# Substitutions in a nanobody designed against a TIGR03792 family protein

The target was a TIGR03792 family protein from Rhodobacterales.

Target sequence: MVIEHLTVRVPLSLQAAYLANDAAIWTATLAAQPGFISKETWRDAATPEMLHLIIRWASRDQWKAVPRATLEATESAFAAALGQSIPIQSCTDLDVLTPVA

Starting nanobody, numbered sequentially along the chain: QVQLVESGGGSVQAGGSLRLSCAASGQTSSLKAMGWFRQAPGKEREGVAALLTQGGSSYYADSVKGRFTVSLDNAKNTVYLQMNSLKPEDTALYYCAAVTKLYVYDWYLTNPDYWGQGTQVTVSA

Predicted starting complex, target first:
């Protein structure tokens, strides 16, 4: 199991619209892909305009197999619905470690 | 401004290998991702491989997965494309590209801000 960790900076006044459109468009699209497990959005307590998007995938191969055309079309729809494009600040690729008994 | 200069293209027989280099100069600290496109005669330019300049995450087109590897030497501001098990269909003009902002989940090179002039790769049967 692997984590895709994205960060975005979203003005507080825009966060409700961001979350609603992200769920309806990005999360809905990713949830149809093989290997998608879950997506959560966390607001950074120290920097409230920073949102952390935490996406769990069954495997890195399945995460990396999402077609580019799907990714581009989804962002185009998301930006249109939001009325603007919000850049991604960072993307981190993480392995989920299981404790050893 | 950033300038991208490719090198390492050439001719090789099928099954062979080549390594492309793309040296970046100028305001390279502004770059968020770098990578490679290719354009075969009569075809549209297509993305081949991309790499985040930080965090090490990469993307590969399905047609090159397992054969091509993108890498970055931050000390030299140089991105490489190692191309193994080359096929005649890999014949194309290969372009380096870079972006200063990321917009699309997992595809890093949407609407590149900077392009190189291209280096030819020719793979003979």
């Amino acid at each position: 199991m692997v984590i895709e960790h994205l960060t975005v900076r979203v003005p507080l006044s825009l966060q409700a619209a961001y979350l609603a459109n992200d769920a309806a468009i990005w999360t809905a699209t990713l949830a149809a892909q093989p290997g998608f497990i879950s997506k959560e959005t966390w607001r950074d307590a120290a920097t409230p305009e920073m949102l952390h998007l935490i996406i769990r995938w069954a495997s890195r191969d399945q995460w990396k197999a999402v077609p580019r055309a799907t990714l581009e079309a989804t962002e185009s729809a998301f930006a249109a619905a939001l009325g603007q494009s919000i850049p991604i600040q960072s993307c981190t690729d993480l392995d989920v470690l299981t404790p050893v008994a | 401004q950033v300038q991208l200069v490719e090198s390492g293209g050439g001719s090789v027989q099928a099954g062979g290998s080549l390594r492309l280099s793309c040296a970046a100069s100028g305001q390279t600290s502004s770059l968020k991702a770098m990578g490679w496109f290719r354009q075969a005669p009569g075809k549209e330019r297509e993305g081949v491989a991309a790499l985040l300049t930080q965090g090490g995450s990469s993307y590969y087109a399905d047609s090159v997965k397992g054969r091509f590897t993108v890498s970055l030497d931050n000390a030299k501001n140089t991105v490489y494309l190692q191309m193994n098990s080359l096929k005649p269909e890999d014949t194309a003009l290969y372009y380096c590209a870079a972006v200063t902002k990321l917009y699309v989940y997992d595809w890093y090179l949407t609407n590149p801000d900077y392009w190189g002039q291209g280096t030819q790769v020719t793979v003979s049967a």

None of these binders was made or assayed, so all structures and binding effects are computed predictions.

## 1. Y105G

Computed binding went down with Y105G in the nanobody's CDR3 loop. The tyrosine had packed against target L6, W26, L30 and I55 and hydrogen-bonded to D22 and K39. Glycine, with no side chain, only grazed target L71 and E72, and the binder shifted. The tyrosine probably served as an anchor, its ring suiting the hydrophobic residues and its hydroxyl the charged ones.

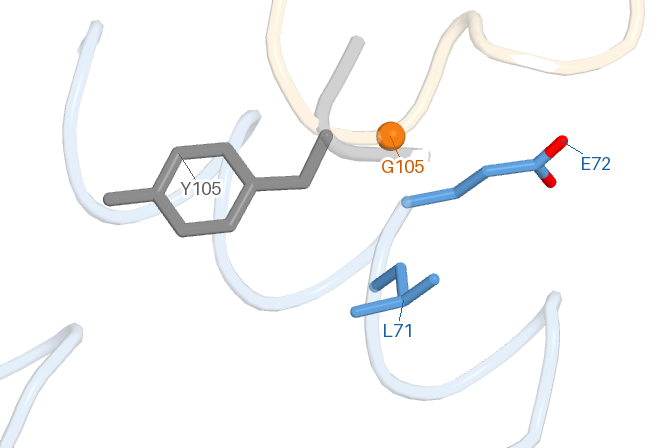
Y105G near target L71 and E72, with the old binder overlaid on the new pose; in close-ups, old side chains are gray, new ones orange and target residues blue. The close-ups each come from a single predicted structure, whose polar contacts are dashed; the text counts only contacts that most of the models share.

## 2. S58Y and Y103W

Combining S58Y in CDR2 with Y103W in CDR3 gave a candidate that underperformed in silico. Binder S58 had made a backbone hydrogen bond to target K64, while Y103 lay against target S85, I86 and P87. No reliable pose emerged. Either larger side chain might have crowded the interface, but their effects could not be separated.

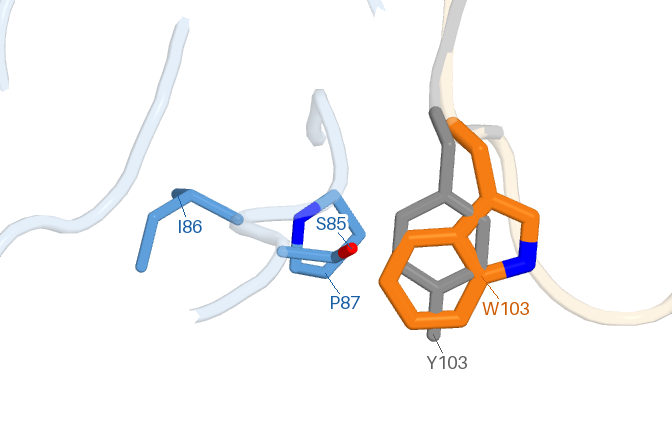
Y103W with target S85, I86 and P87.

## 3. W107Q

The CDR3 substitution W107Q lowered computed binding. Tryptophan had rested on target R68 and E72 and donated a hydrogen bond to E72. Glutamine can also donate one, but it lacks a broad face to cover those long side chains, which may be why its pose was uncertain.

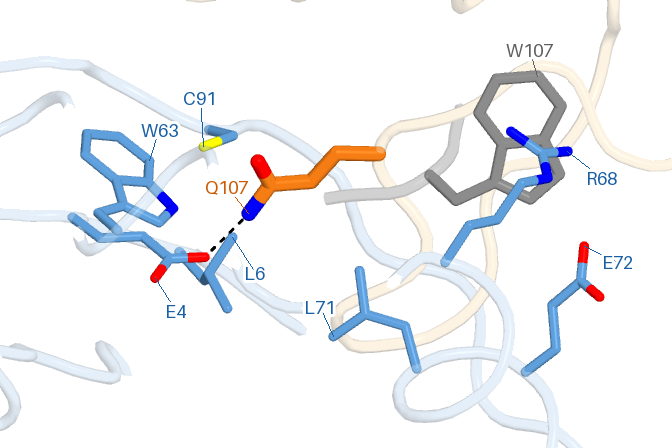
W107Q with target residues including R68, L71 and E72.

## 4. D106L

With D106L in CDR3, computed binding fell sharply. The aspartate had hydrogen-bonded to target W63 and touched W63 and L71, though it lay near the like charge of target E4. Leucine removed that charge along with all side-chain hydrogen bonding, and the binder could not be placed reliably. Polarity seemed to matter here.

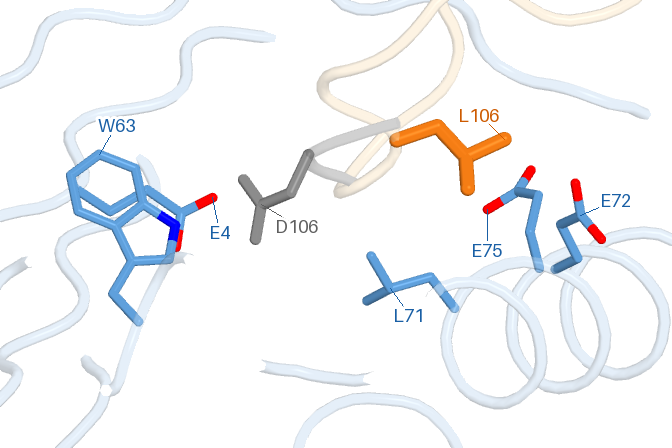
D106L with target residues including E4, W63 and L71.

## 5. W107R

W107R underperformed the working design in silico and yielded no dependable pose. Arginine could in principle pair with target E72, but it would also bring positive charge close to target R68. Together with the glutamine result, this suggested that the tryptophan's ring was what suited the site.

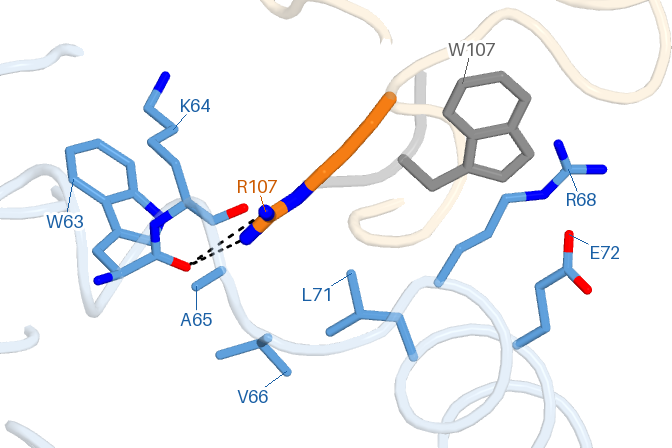
W107R with target residues including W63, R68 and E72.

## 6. L102M

Computed binding dropped when CDR3 received L102M. Leucine and methionine both made the same backbone-to-backbone hydrogen bond with target I88, so the contacts did not explain the decline.

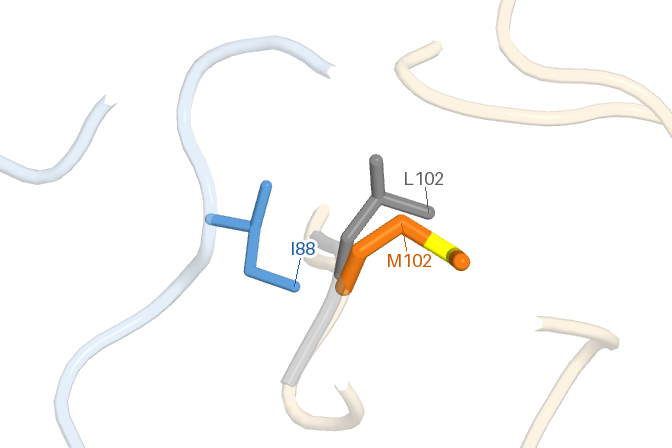
L102M beside target I88.

## 7. V104P

The candidate carrying V104P in CDR3 badly underperformed in silico. Valine had packed against target L71 and E75; with proline, no pose was trustworthy. Proline restricts the backbone and lacks an amide hydrogen, so it may have distorted the loop right beside binder Y105.

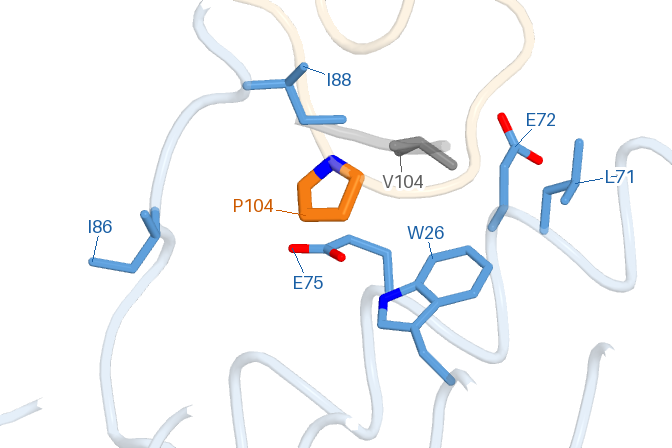
V104P overlaid on the earlier design's pose, with target residues including L71, E72 and E75.

## 8. D106K

D106K sent computed binding far down. A positive charge might seem a good partner for target E4, yet no credible pose replaced the aspartate's contacts with target W63 and L71. Lysine may have been too long for a site that held a short polar group. The starting sequence remained the working design.

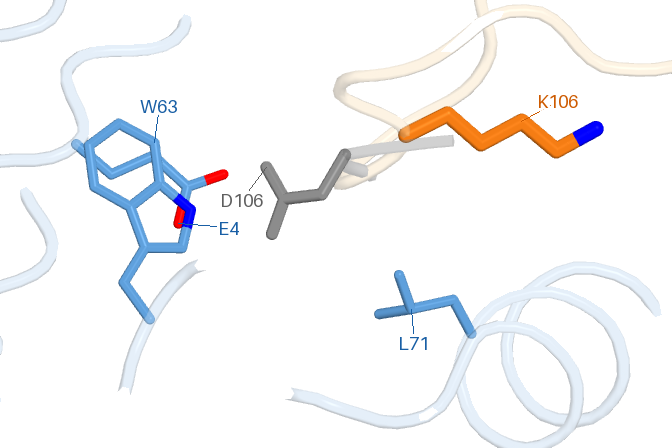
D106K with target E4, W63 and L71.

## 9. Y59R and L102Y

With Y59R in CDR2 and L102Y in CDR3, computed binding went up. Binder Y59 had only brushed target R68, whereas arginine packed against target K64 and hydrogen-bonded to the backbone of K64 and V66. Its long side chain carries several donors suited to exposed carbonyls.

Binder Y102 kept the backbone bond to target I88 and added packing against it, while binder V104 gained contact with target E72. Either substitution could have driven the gain, and both entered the working design.

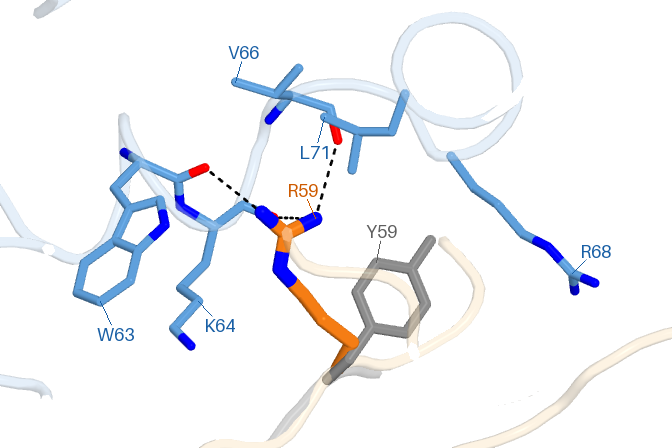
Y59R with target residues including K64, V66 and R68.

## 10. Y102W and Y105F

The pair Y102W and Y105F underperformed by a wide margin in silico. Binder W102 retained the contacts with target I88 and also reached C91. F105, however, touched only target L71, giving up the tyrosine's hydrophobic cluster and its hydrogen bonds to D22 and K39. Binder R59, K65 and K101 also lost contacts. The missing hydroxyl was a plausible cause, although the bulkier W102 could have contributed.

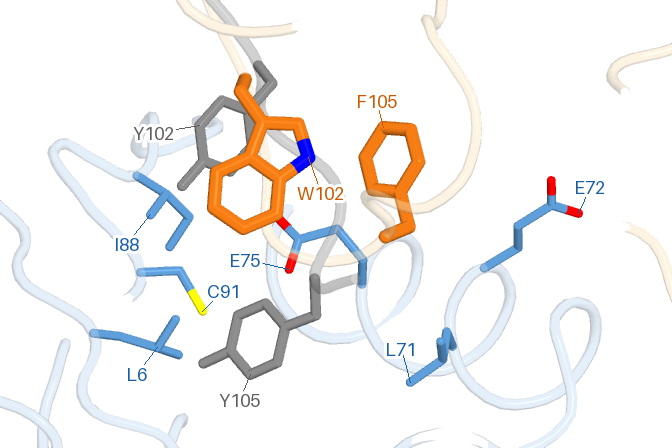
Y105F and Y102W, with the old binder overlaid on the new pose and target residues including L71, I88 and C91.

## 11. S58H

S58H left computed binding about level. Histidine kept the hydrogen bond to target K64, which came from the binder's backbone and so probably depended little on the side chain. The working design retained serine.

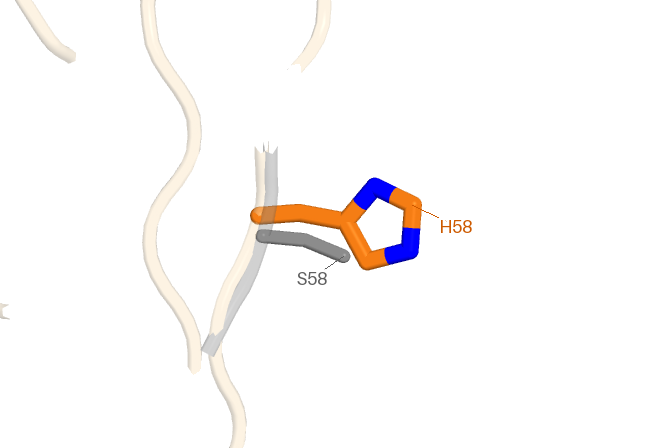
S58H, with no target residue near enough to be drawn.

## 12. L52P and V104W

Computed binding plunged with L52P in CDR2 and V104W in CDR3. Leucine had touched target C91, and valine had fitted against target L71, E72 and E75. The candidate had no reliable pose. Proline may have disturbed CDR2, or tryptophan may have overfilled the valine's space.

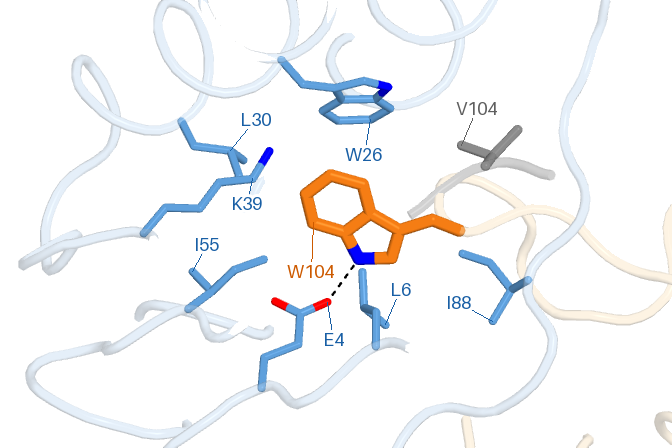
V104W with target residues including L6, W26, L30 and I88.

## 13. L52K

L52K, made alone, greatly underperformed in silico. Lysine traded the leucine's packing on target C91 for a hydrogen bond to that residue's backbone. Meanwhile, binder S57 and S58 lost their bonds to target K64, and R59 lost its bond to V66. The new bond apparently came at the expense of the wider CDR2 network.

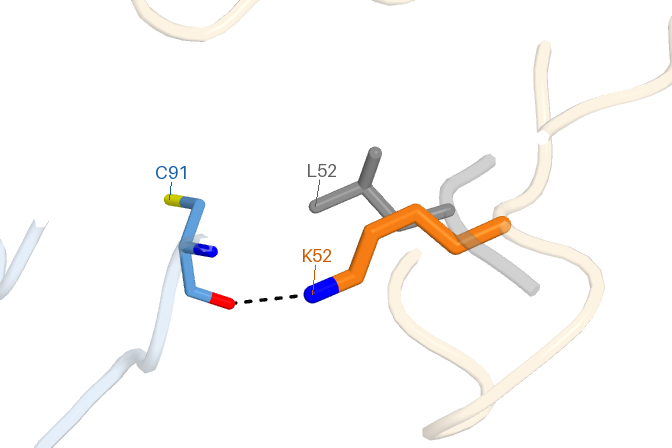
L52K beside target C91.

## 14. D106N

Computed binding rose with D106N. Asparagine is about the size of aspartate but neutral, so the likely repulsion from target E4 disappeared. It still packed on target W63 and hydrogen-bonded to the W63 backbone and to K64. Binder Y108 gained a bond to target K64, while framework K65 lost its own.

Set beside leucine and lysine, this result suggested a preference for a short, polar, uncharged side chain. D106N joined the working design.

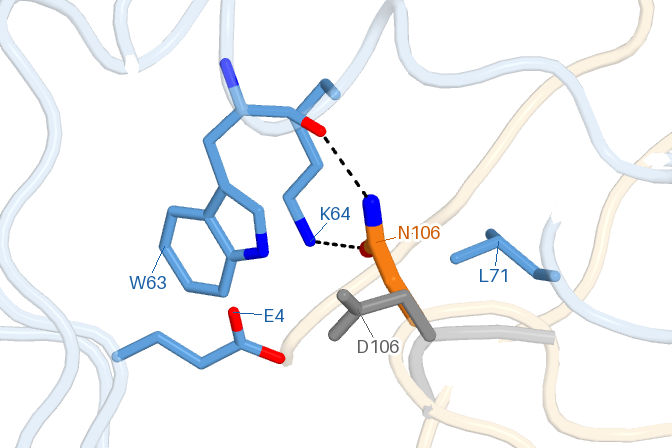
D106N with target E4, W63, K64 and L71.

## 15. S57R and Y105W

Together, S57R in CDR2 and Y105W drove computed binding steeply down. Binder R57 abandoned the serine's bond to target K64, bonding to the backbone of C91 and packing along C91, T92 and D93. Binder W105 touched target E4, L6, L30, W57, W63 and L71 but lacked the tyrosine's bonds to D22 and K39. Binder S58 and R59 lost their hydrogen bonds too. The new contacts seemed a poor exchange, though neither substitution could be singled out.

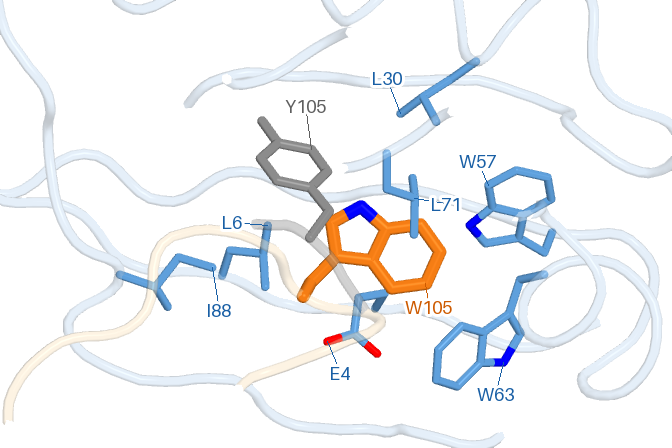
Y105W with target residues including L6, L30, W57 and W63.

## 16. Y103F and N106D

A candidate with Y103F and N106D underperformed heavily in silico, and its pose was unresolved. Y103F removed the hydroxyl from a ring that had lain against target E75, S85, I86 and P87. N106D restored the negative charge near target E4. That reversal probably cost something, given candidate 14, but the hydroxyl's share remained unknown.

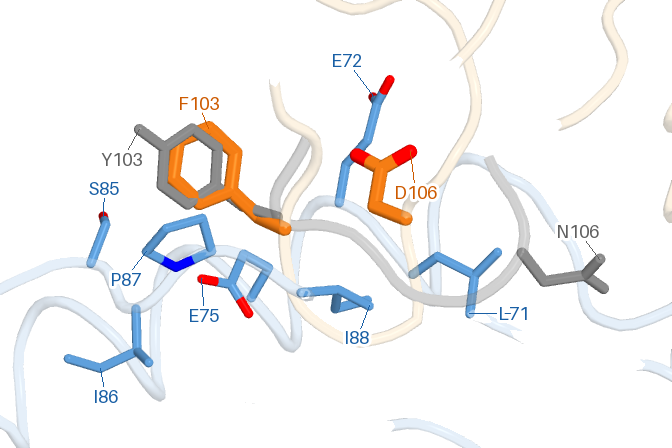
Y103F and N106D with target residues including E75, S85, I86 and P87.

## 17. L52W and Y103D

L52W and Y103D brought a large fall in computed binding and no convincing pose. The leucine had by then only grazed target C91, but tryptophan may have been too bulky there. Aspartate removed the ring covering the target's S85–P87 loop and could have repelled target E75. Either could have been responsible.

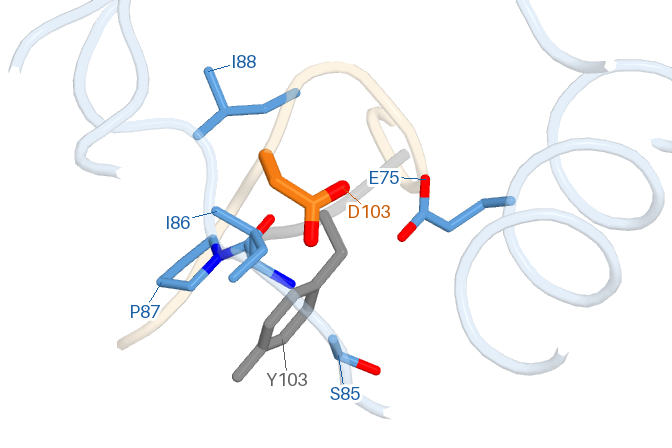
Y103D overlaid on the earlier design's pose, with target E75, S85, I86, P87 and I88.

## 18. R59I

After R59I, computed binding was much lower. Isoleucine made only slight contact with target K64 and could not replace the arginine's hydrogen bonds to the K64 and V66 backbone. Binder N106 and Y108 also lost their bonds to target K64, suggesting that R59 helped hold both loops in position.

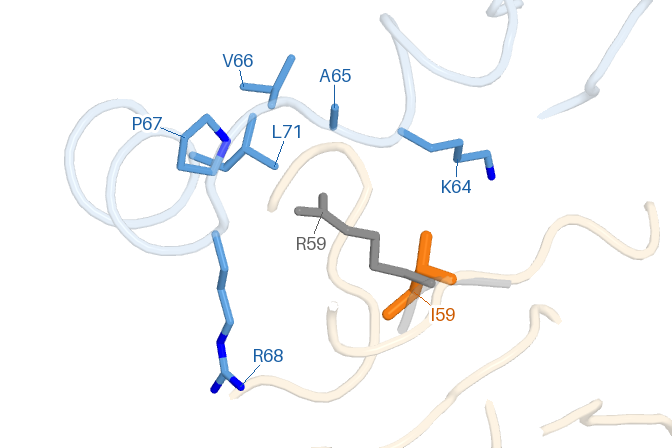
R59I with target residues including K64, V66 and R68.

## The final design and what the target favored

The best design was candidate 14, carrying Y59R, L102Y and D106N. It far outperformed the starting nanobody in silico, and its interface was predicted with confidence.

Final sequence: QVQLVESGGGSVQAGGSLRLSCAASGQTSSLKAMGWFRQAPGKEREGVAALLTQGGSSRYADSVKGRFTVSLDNAKNTVYLQMNSLKPEDTALYYCAAVTKYYVYNWYLTNPDYWGQGTQVTVSA

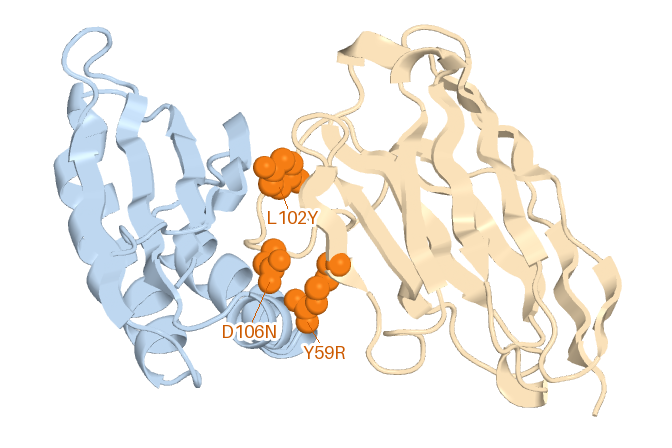
The final complex, with the target pale blue, the binder pale orange and the side chains that differ from the start as orange spheres.

The predictions favored a CDR3 anchored by tyrosine at 105, with its ring against target L6, W26, L30, I55 and I88 and its hydroxyl bonded to D22 and K39. Around it, they favored compact V104 against target L71, E72 and E75, aromatic W107 over R68 and E72, and neutral N106 beside W63 and K64. Binder Y102 and Y103 covered the target's S85–I88 loop, although the benefit of neither tyrosine was isolated.

In CDR2, the predictions favored arginine at 59, donating hydrogen bonds to the backbone of target K64 and V66. Binder S57, S58 and Y108 also converged on target K64, and position 58 tolerated histidine.

They disfavored glycine at 105, proline at 104, glutamine or arginine at 107, leucine or a charged residue at 106, methionine at 102, isoleucine at 59 and lysine at 52. New contacts near target C91 were accompanied by lower computed binding whenever they came with losses in the hydrogen-bond network around target K64.